A helical minibinder against an allophanate hydrolase C-terminal domain

The starting design was a 66-residue minibinder, two helices joined by a loop, lying across several loops and helices of an allophanate hydrolase C-terminal domain-containing protein. All structures and all gains or losses in binding described here were computed, and none was checked by experiment.

Target sequence: MFQLAVAGAHLTGLPLNYQLTELGAKLVKTVRTAPVYKMYSLGPKPALIRQPEGTPGGSLELELWEMPIEKVGFFLRDGVKEPLGIGDVLLEEGSVVKGFIGEAYAVAAAPDITHHGGWRAYLAASQK

Starting binder sequence: HHHHHESSERRRLRAMIEYMIEMLEYILRELQRMMAESGGEDDEELMMMMQMVYMMIVMLKELLAQ

The binder's first helix rested Met35 and Ala36 against the target's Tyr18, while Glu41 and Asp42 in its loop formed salt bridges with the target's Lys45 and Lys81. Its second helix made most of the contacts, running from the target loop at Pro44, past the loop spanning Gly13 to Leu16, to the helix carrying Trp119 to Gln127. Each variant was built on the best design so far, called the reference, and compared with it. Mutations always refer to the binder.

1. The first variant changed Gln32 to Met, Ala36 to Asp and Tyr54 to Lys. Gln32 had no lasting contact, Ala36 touched the target's Tyr18, and Tyr54 lay against the target's Gly13 and Leu14 while hydrogen bonding to its Arg120. The variant came out far behind in the prediction and could not be placed reliably. Asp near the target's Glu22 and Lys near its Arg120 may both have met like charges, but no single mutation could be blamed.

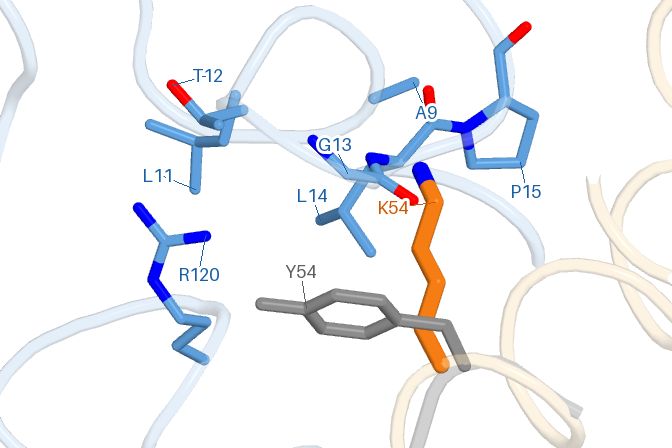
Tyr54 to Lys overlaid on the earlier pose near the target's Gly13, Leu14 and Arg120, with the old side chain gray, the new one orange and target residues blue. Throughout, dashed lines are the polar contacts of just the one model drawn; the description keeps to bonds found in a majority of the models.

2. Next came Ser8 to Gly, Ala36 to Arg and Met59 to Asn. Ser8 was away from the interface, Ala36 met the target's Tyr18, and Met59 grazed its Gln127. Predicted affinity rose, and this variant became the reference. Arg36 kept the Tyr18 contact and added a salt bridge to the target's Glu22, while the binder's Met48 gained contact with the target's Gly43. The new charge pair was a plausible cause, though it was never tested alone.

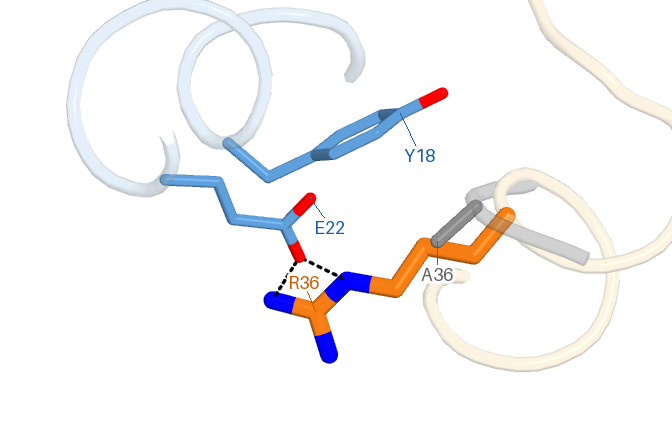
Ala36 to Arg beside the target's Tyr18 and Glu22.

3. Glu41, which leaned on the target's Leu16 and Lys81 and paired with its Lys45, was changed to Ser. The result was inferior by the score. Ser only brushed the target's Asp78 and Lys81, the binder's Asp42 lost its salt bridge, and its Gln51 lost a hydrogen bond to the target's Pro44 backbone. A short, neutral side chain probably served this lysine-bearing patch less well.

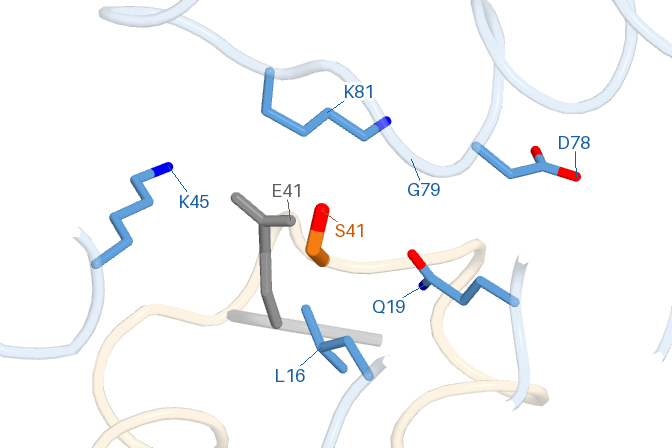
Glu41 to Ser among the target's Leu16, Lys45, Asp78 and Lys81.

4. Tyr54, lodged between the target's Gly13, Leu14 and Arg120, was changed to Arg on its own. Predicted affinity fell steeply, and no dependable binding arrangement emerged. The mutation removed an aromatic ring and put a positive charge near Arg120, either of which could have been costly.

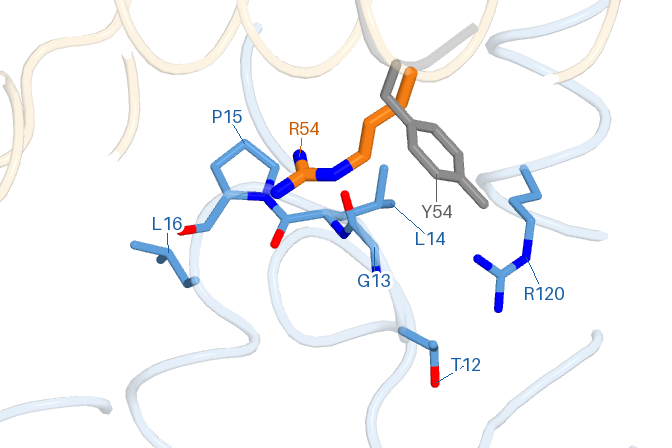
Tyr54 to Arg overlaid on the earlier pose near the target's Gly13, Leu14 and Arg120.

5. Met47 to Tyr altered a residue nestled among the target's Pro15, Leu16 and Pro44. This variant finished far behind in the prediction, with its position on the target uncertain. Methionine can bend to fit between two loops, whereas a rigid ring with a hydroxyl was probably too hard to accommodate.

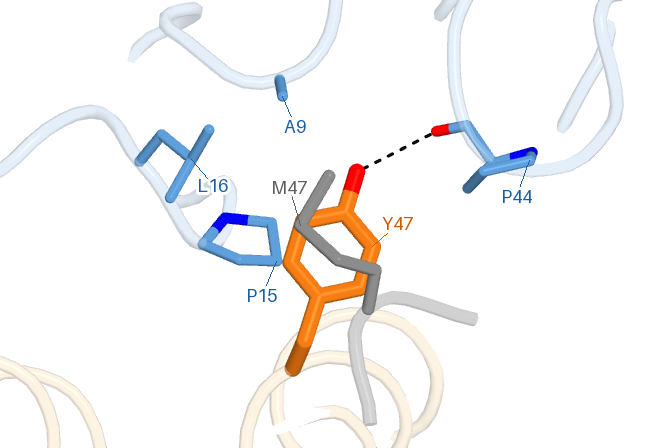
Met47 to Tyr among the target's Pro15, Leu16 and Pro44.

6. Glu44 to Asp shortened an acidic side chain that touched the target's Pro44. The two designs were about level by the score, so the reference stayed. Asp still reached Pro44, suggesting that the extra length mattered little.

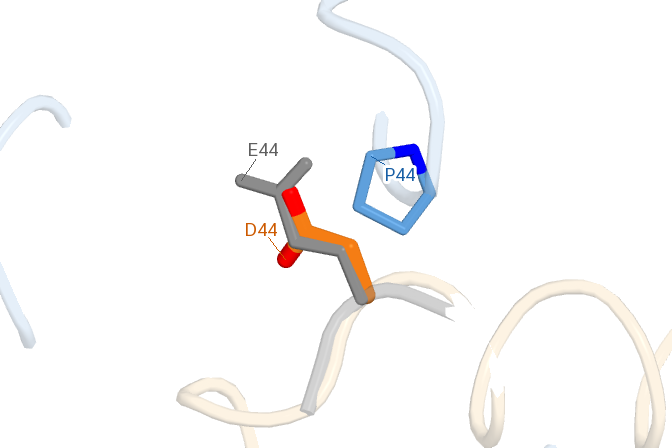
Glu44 to Asp next to the target's Pro44.

7. This variant combined Glu41 to Ile, Tyr54 to Phe and Met55 to Phe. Glu41 had engaged the target's Leu16, Lys45 and Lys81, Tyr54 its Gly13, Leu14 and Arg120, and Met55 its Leu123, Ala124 and Gln127. The combination was greatly inferior by the score and gave no trustworthy complex. It removed a charge and a hydroxyl while adding bulk against the target helix, and those effects could not be separated.

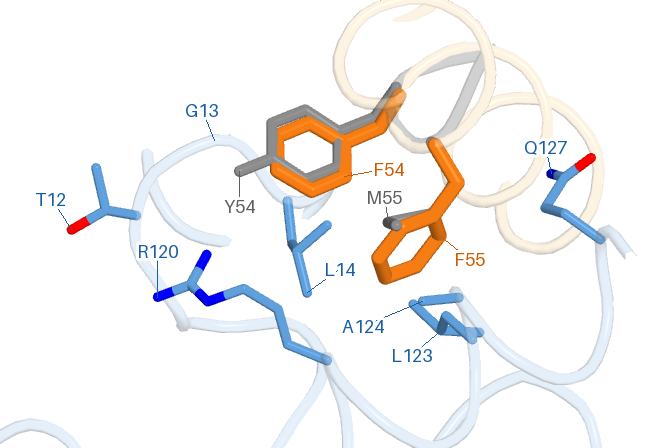
Tyr54 to Phe and Met55 to Phe overlaid on the earlier pose near the target's Leu14, Arg120, Leu123 and Gln127.

8. Met48, resting against the target's Gly43 and Pro44, was changed to Phe. Predicted affinity was essentially unchanged, and the mutation was not kept. Phe covered the same residues, so this position apparently had room for a ring but gained nothing from it.

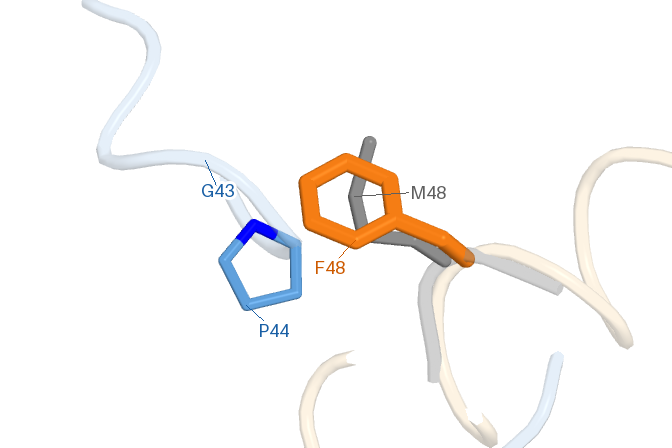
Met48 to Phe beside the target's Gly43 and Pro44.

9. Met55 to Gly removed the side chain lying along the target's Leu123, Ala124 and Gln127. The variant came out ahead in the prediction and became the reference. Gly hardly reached those residues, but the binder's Tyr54, Met56 and Val58 now pressed against the target's Arg120, Gln127 and Ala124, respectively. Hydrogen bonds from the binder's Gln32 and Met52 were lost. Although glycine usually destabilizes a helix, removing bulk here probably let the two helices settle closer.

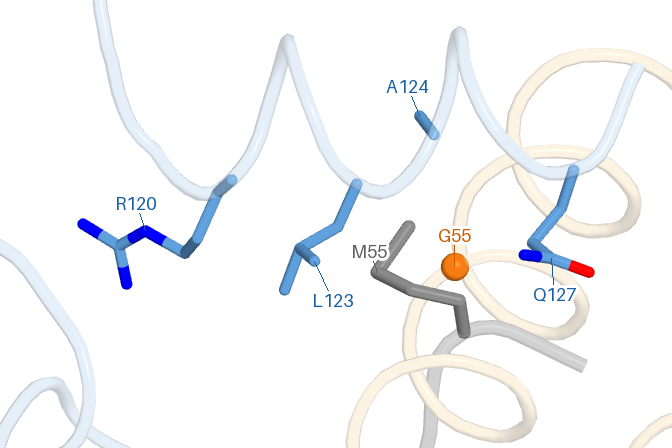
Met55 to Gly facing the target's Leu123, Ala124 and Gln127.

10. Met52 to Glu replaced a hydrophobic residue touching the target's Gln127. Predicted affinity dropped sharply. Glu still touched Gln127, so the contacts did not explain the loss. One possibility was the cost of partly shielding a charge from water without a partner.

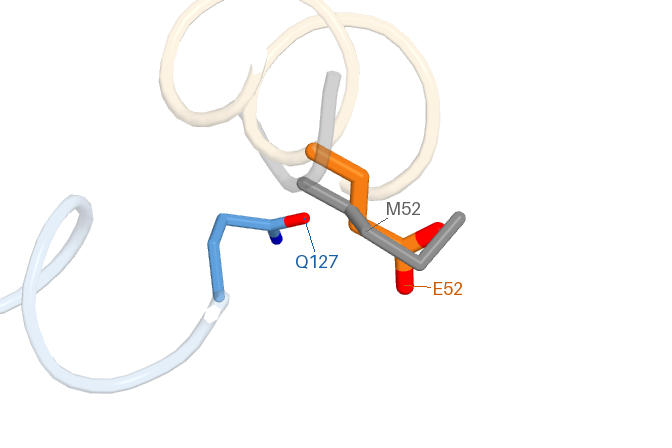
Met52 to Glu next to the target's Gln127.

11. Tyr54, now lying against the target's Gly13, Leu14 and Arg120, was changed to Val. By the score, this was far inferior. The binder moved on the target, and Val met only the target's Pro15. The binder's Gln32 picked up contacts, but its Glu41, Asp42 and Gln51 each lost some. Valine was probably too short to span the gap between target loop and helix.

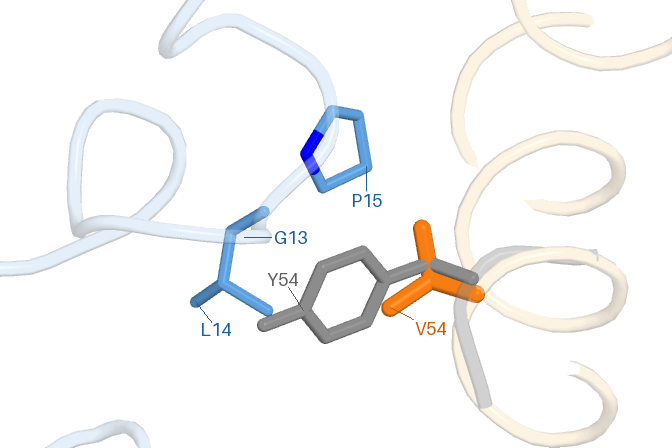
Tyr54 to Val near the target's Gly13, Leu14 and Pro15, with the old binder overlaid on the new pose.

12. Gln51 to Asn shortened a residue that touched the target's Pro15, Trp119 and Leu123 and hydrogen bonded to Trp119 and the Pro44 backbone. Predicted affinity rose, making this the new reference. Asn kept the backbone hydrogen bond and the Leu123 contact but gave up the rest, and the binder's Asp42 lost its salt bridge to the target's Lys81. The contacts alone did not account for the gain, though a smaller amide may have fitted more comfortably.

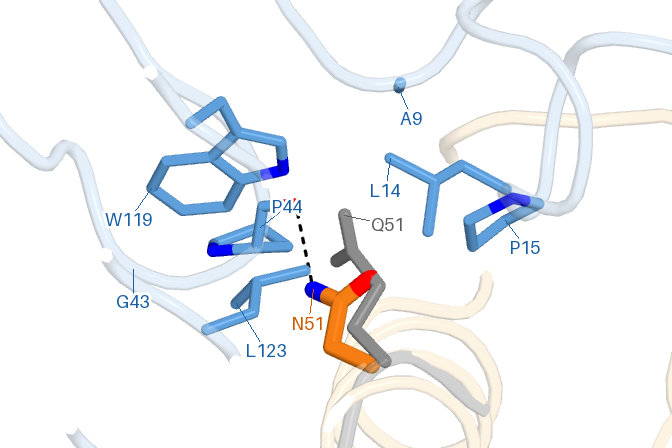
Gln51 to Asn among the target's Pro15, Pro44, Trp119 and Leu123.

13. Arg33, in the first helix and without a regular partner on the target, was changed to Lys. The variant came out even in the prediction and was not kept. Lys preserved the charge and likewise stayed clear of the target.

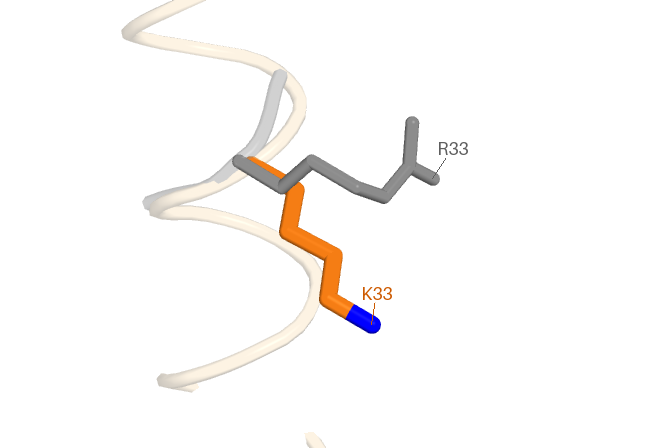
Arg33 to Lys, with no target residue near enough to be drawn.

14. Glu44, still touching the target's Pro44, was changed to Asp again on the updated reference. Predicted affinity held steady, and the reference stayed. Asp kept the contact, and the binder's Tyr54 reached the target's Leu123. The binder's Glu41 lost its hold on the target's Leu16 and Lys45, which suggested that its salt bridge was not indispensable.

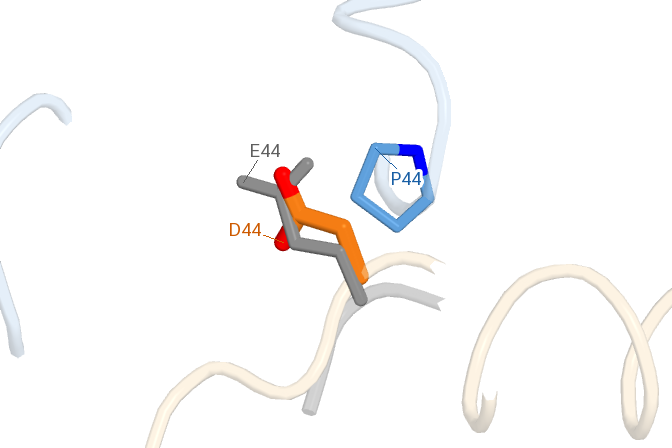
Glu44 to Asp beside the target's Pro44.

15. Met50 to Glu, Asn51 to Phe and Asn59 to Gly were made together. Met50 had touched the target's Pro15, and Asn51 had bonded to its Pro44 backbone. Asn59 by now hydrogen bonded to the target's Ala124 backbone and lay against its Lys128. The variant trailed far behind in the prediction, with no reliable placement. Losing both amides and setting a charge against proline could each have contributed.

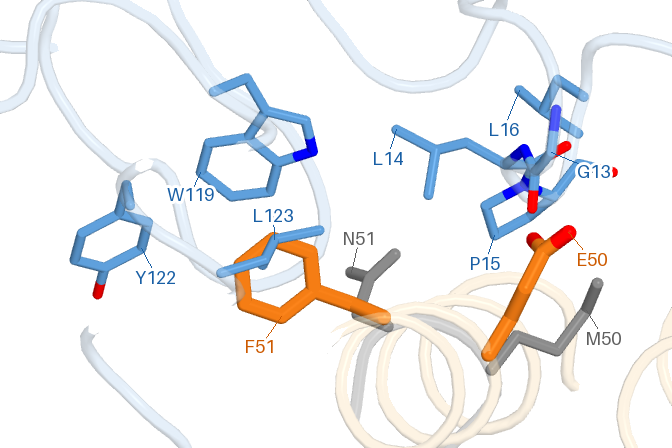
Met50 to Glu and Asn51 to Phe overlaid on the earlier pose near the target's Pro15, Trp119 and Leu123.

16. Ile27 to Lys put a charge at a first-helix position that did not engage the target. It was neither superior nor inferior by the score, and was left behind. Lys made no lasting contact either, consistent with a position outside the interface.

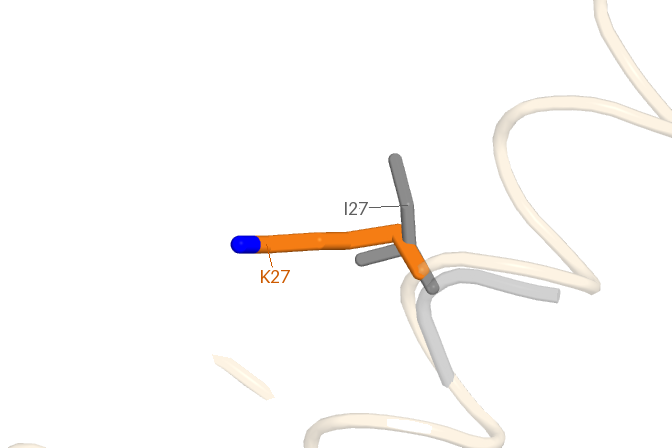
Ile27 to Lys, with no target residue close enough to appear.

17. This variant changed Tyr54 to Trp, Val58 to Tyr and Asn59 to Tyr. Tyr54 had met the target's Gly13, Leu14 and Arg120, Val58 its Ala124, and Asn59 its Ala124 and Lys128. Predicted affinity fell. Trp kept the old contacts and added the target's Leu123, and Tyr58 stayed on Ala124. Tyr59 touched the target's Gln127 and Lys128 but lacked the backbone hydrogen bond, and the binder's Met52 lost Gln127. Together, the larger rings may have held the helices apart.

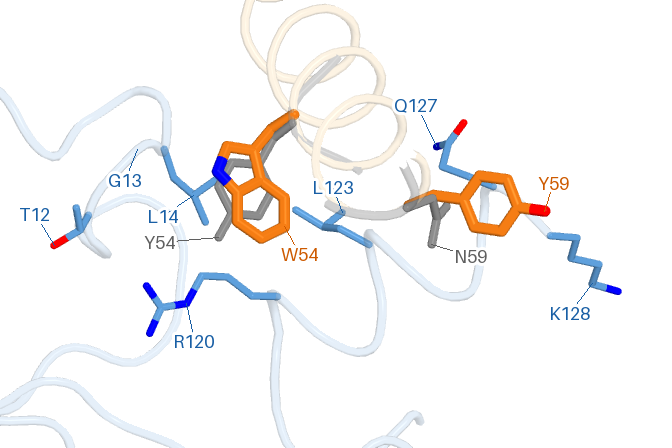
Tyr54 to Trp and Asn59 to Tyr near the target's Leu14, Arg120, Gln127 and Lys128.

18. Met52 to Ile, Tyr54 to Leu and Glu62 to Gln were combined. Met52 had touched the target's Gln127, Tyr54 had bridged its Gly13, Leu14 and Arg120, and Glu62 had skimmed its Lys128. The variant came out behind in the prediction. Ile and Gln kept their predecessors' contacts, but Leu reached only Leu14. That smaller footprint was a likely contributor, though it was not isolated.

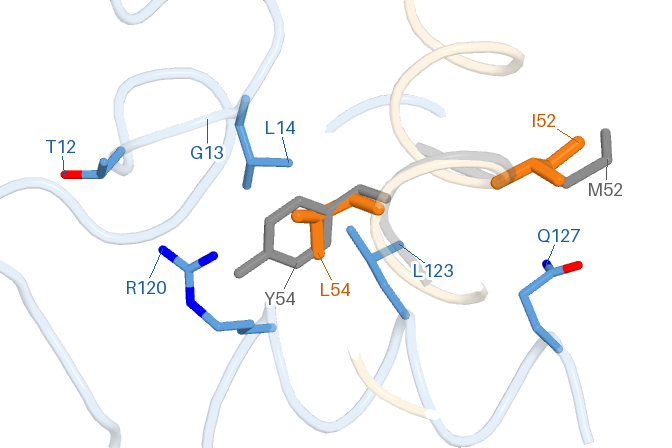
Tyr54 to Leu and Met52 to Ile near the target's Leu14, Arg120 and Gln127.

19. Asn51, bonded to the target's Pro44 backbone and touching its Leu123, was changed to Phe alone. Predicted affinity fell a long way. Phe touched both residues but could not make the hydrogen bond, and the binder was displaced. Its Gln32 and Met47 found new contacts, while its Met35 and Glu41 lost theirs with the target's Pro15, Leu16 and Lys45. Since Asn had also outperformed Gln, the site appeared to prefer a small polar group.

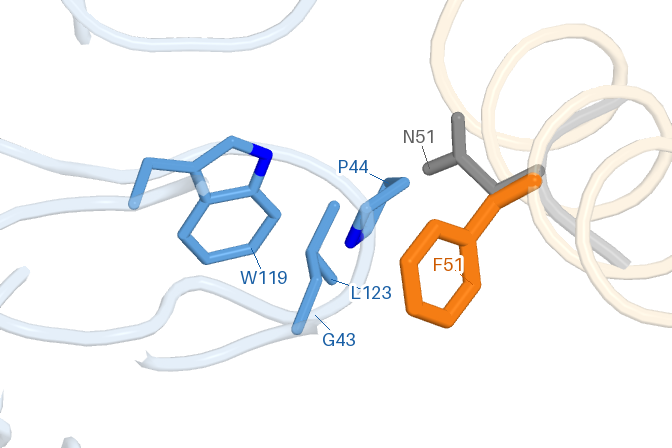
Asn51 to Phe near the target's Pro44, Trp119 and Leu123, with the old binder overlaid on the new pose.

The best design overall was variant 12, carrying Ser8 to Gly, Ala36 to Arg, Gln51 to Asn, Met55 to Gly and Met59 to Asn. It came out far ahead of the starting design in the prediction, with a confidently modelled interface.

Final binder sequence: HHHHHESGERRRLRAMIEYMIEMLEYILRELQRMMRESGGEDDEELMMMMNMVYGMIVNLKELLAQ

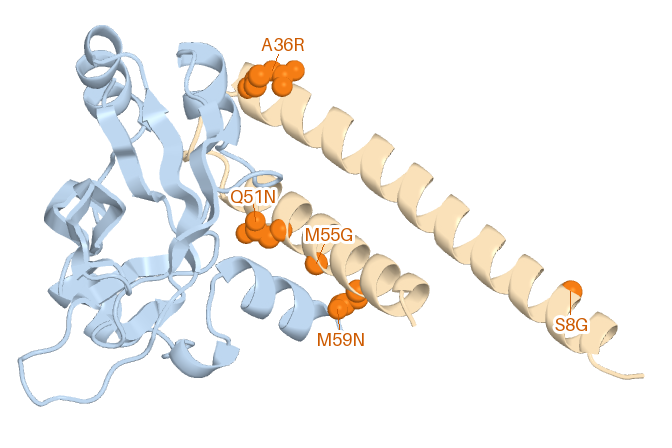
The final complex, with the target pale blue, the binder pale orange and side chains that differ from the start shown as orange spheres.

The predictions favored a closely fitted second helix. At binder position 54 they favored Tyr, spanning the target's Gly13, Leu14 and Arg120. Every replacement fared worse, although only Arg and Val were tested alone. They preferred flexible Met to Tyr at 47, among the target's Pro15, Leu16 and Pro44, and Met to Glu at 52, beside its Gln127. Less bulk helped at 51, where Asn bonded to the target's Pro44 backbone, and at 55, where Gly faced the target helix.

Around that core, the predictions preferred Glu to Ser at 41, near the target's Lys45. Arg36 opposite the target's Glu22 and Asn59 at its Ala124 backbone looked useful, but arrived together. Binder positions 27, 33, 44 and 48 tolerated the changes tried. What the predictions argued against was a large ring at 47 or 51, an acid at 52, and a short or positively charged side chain at 54.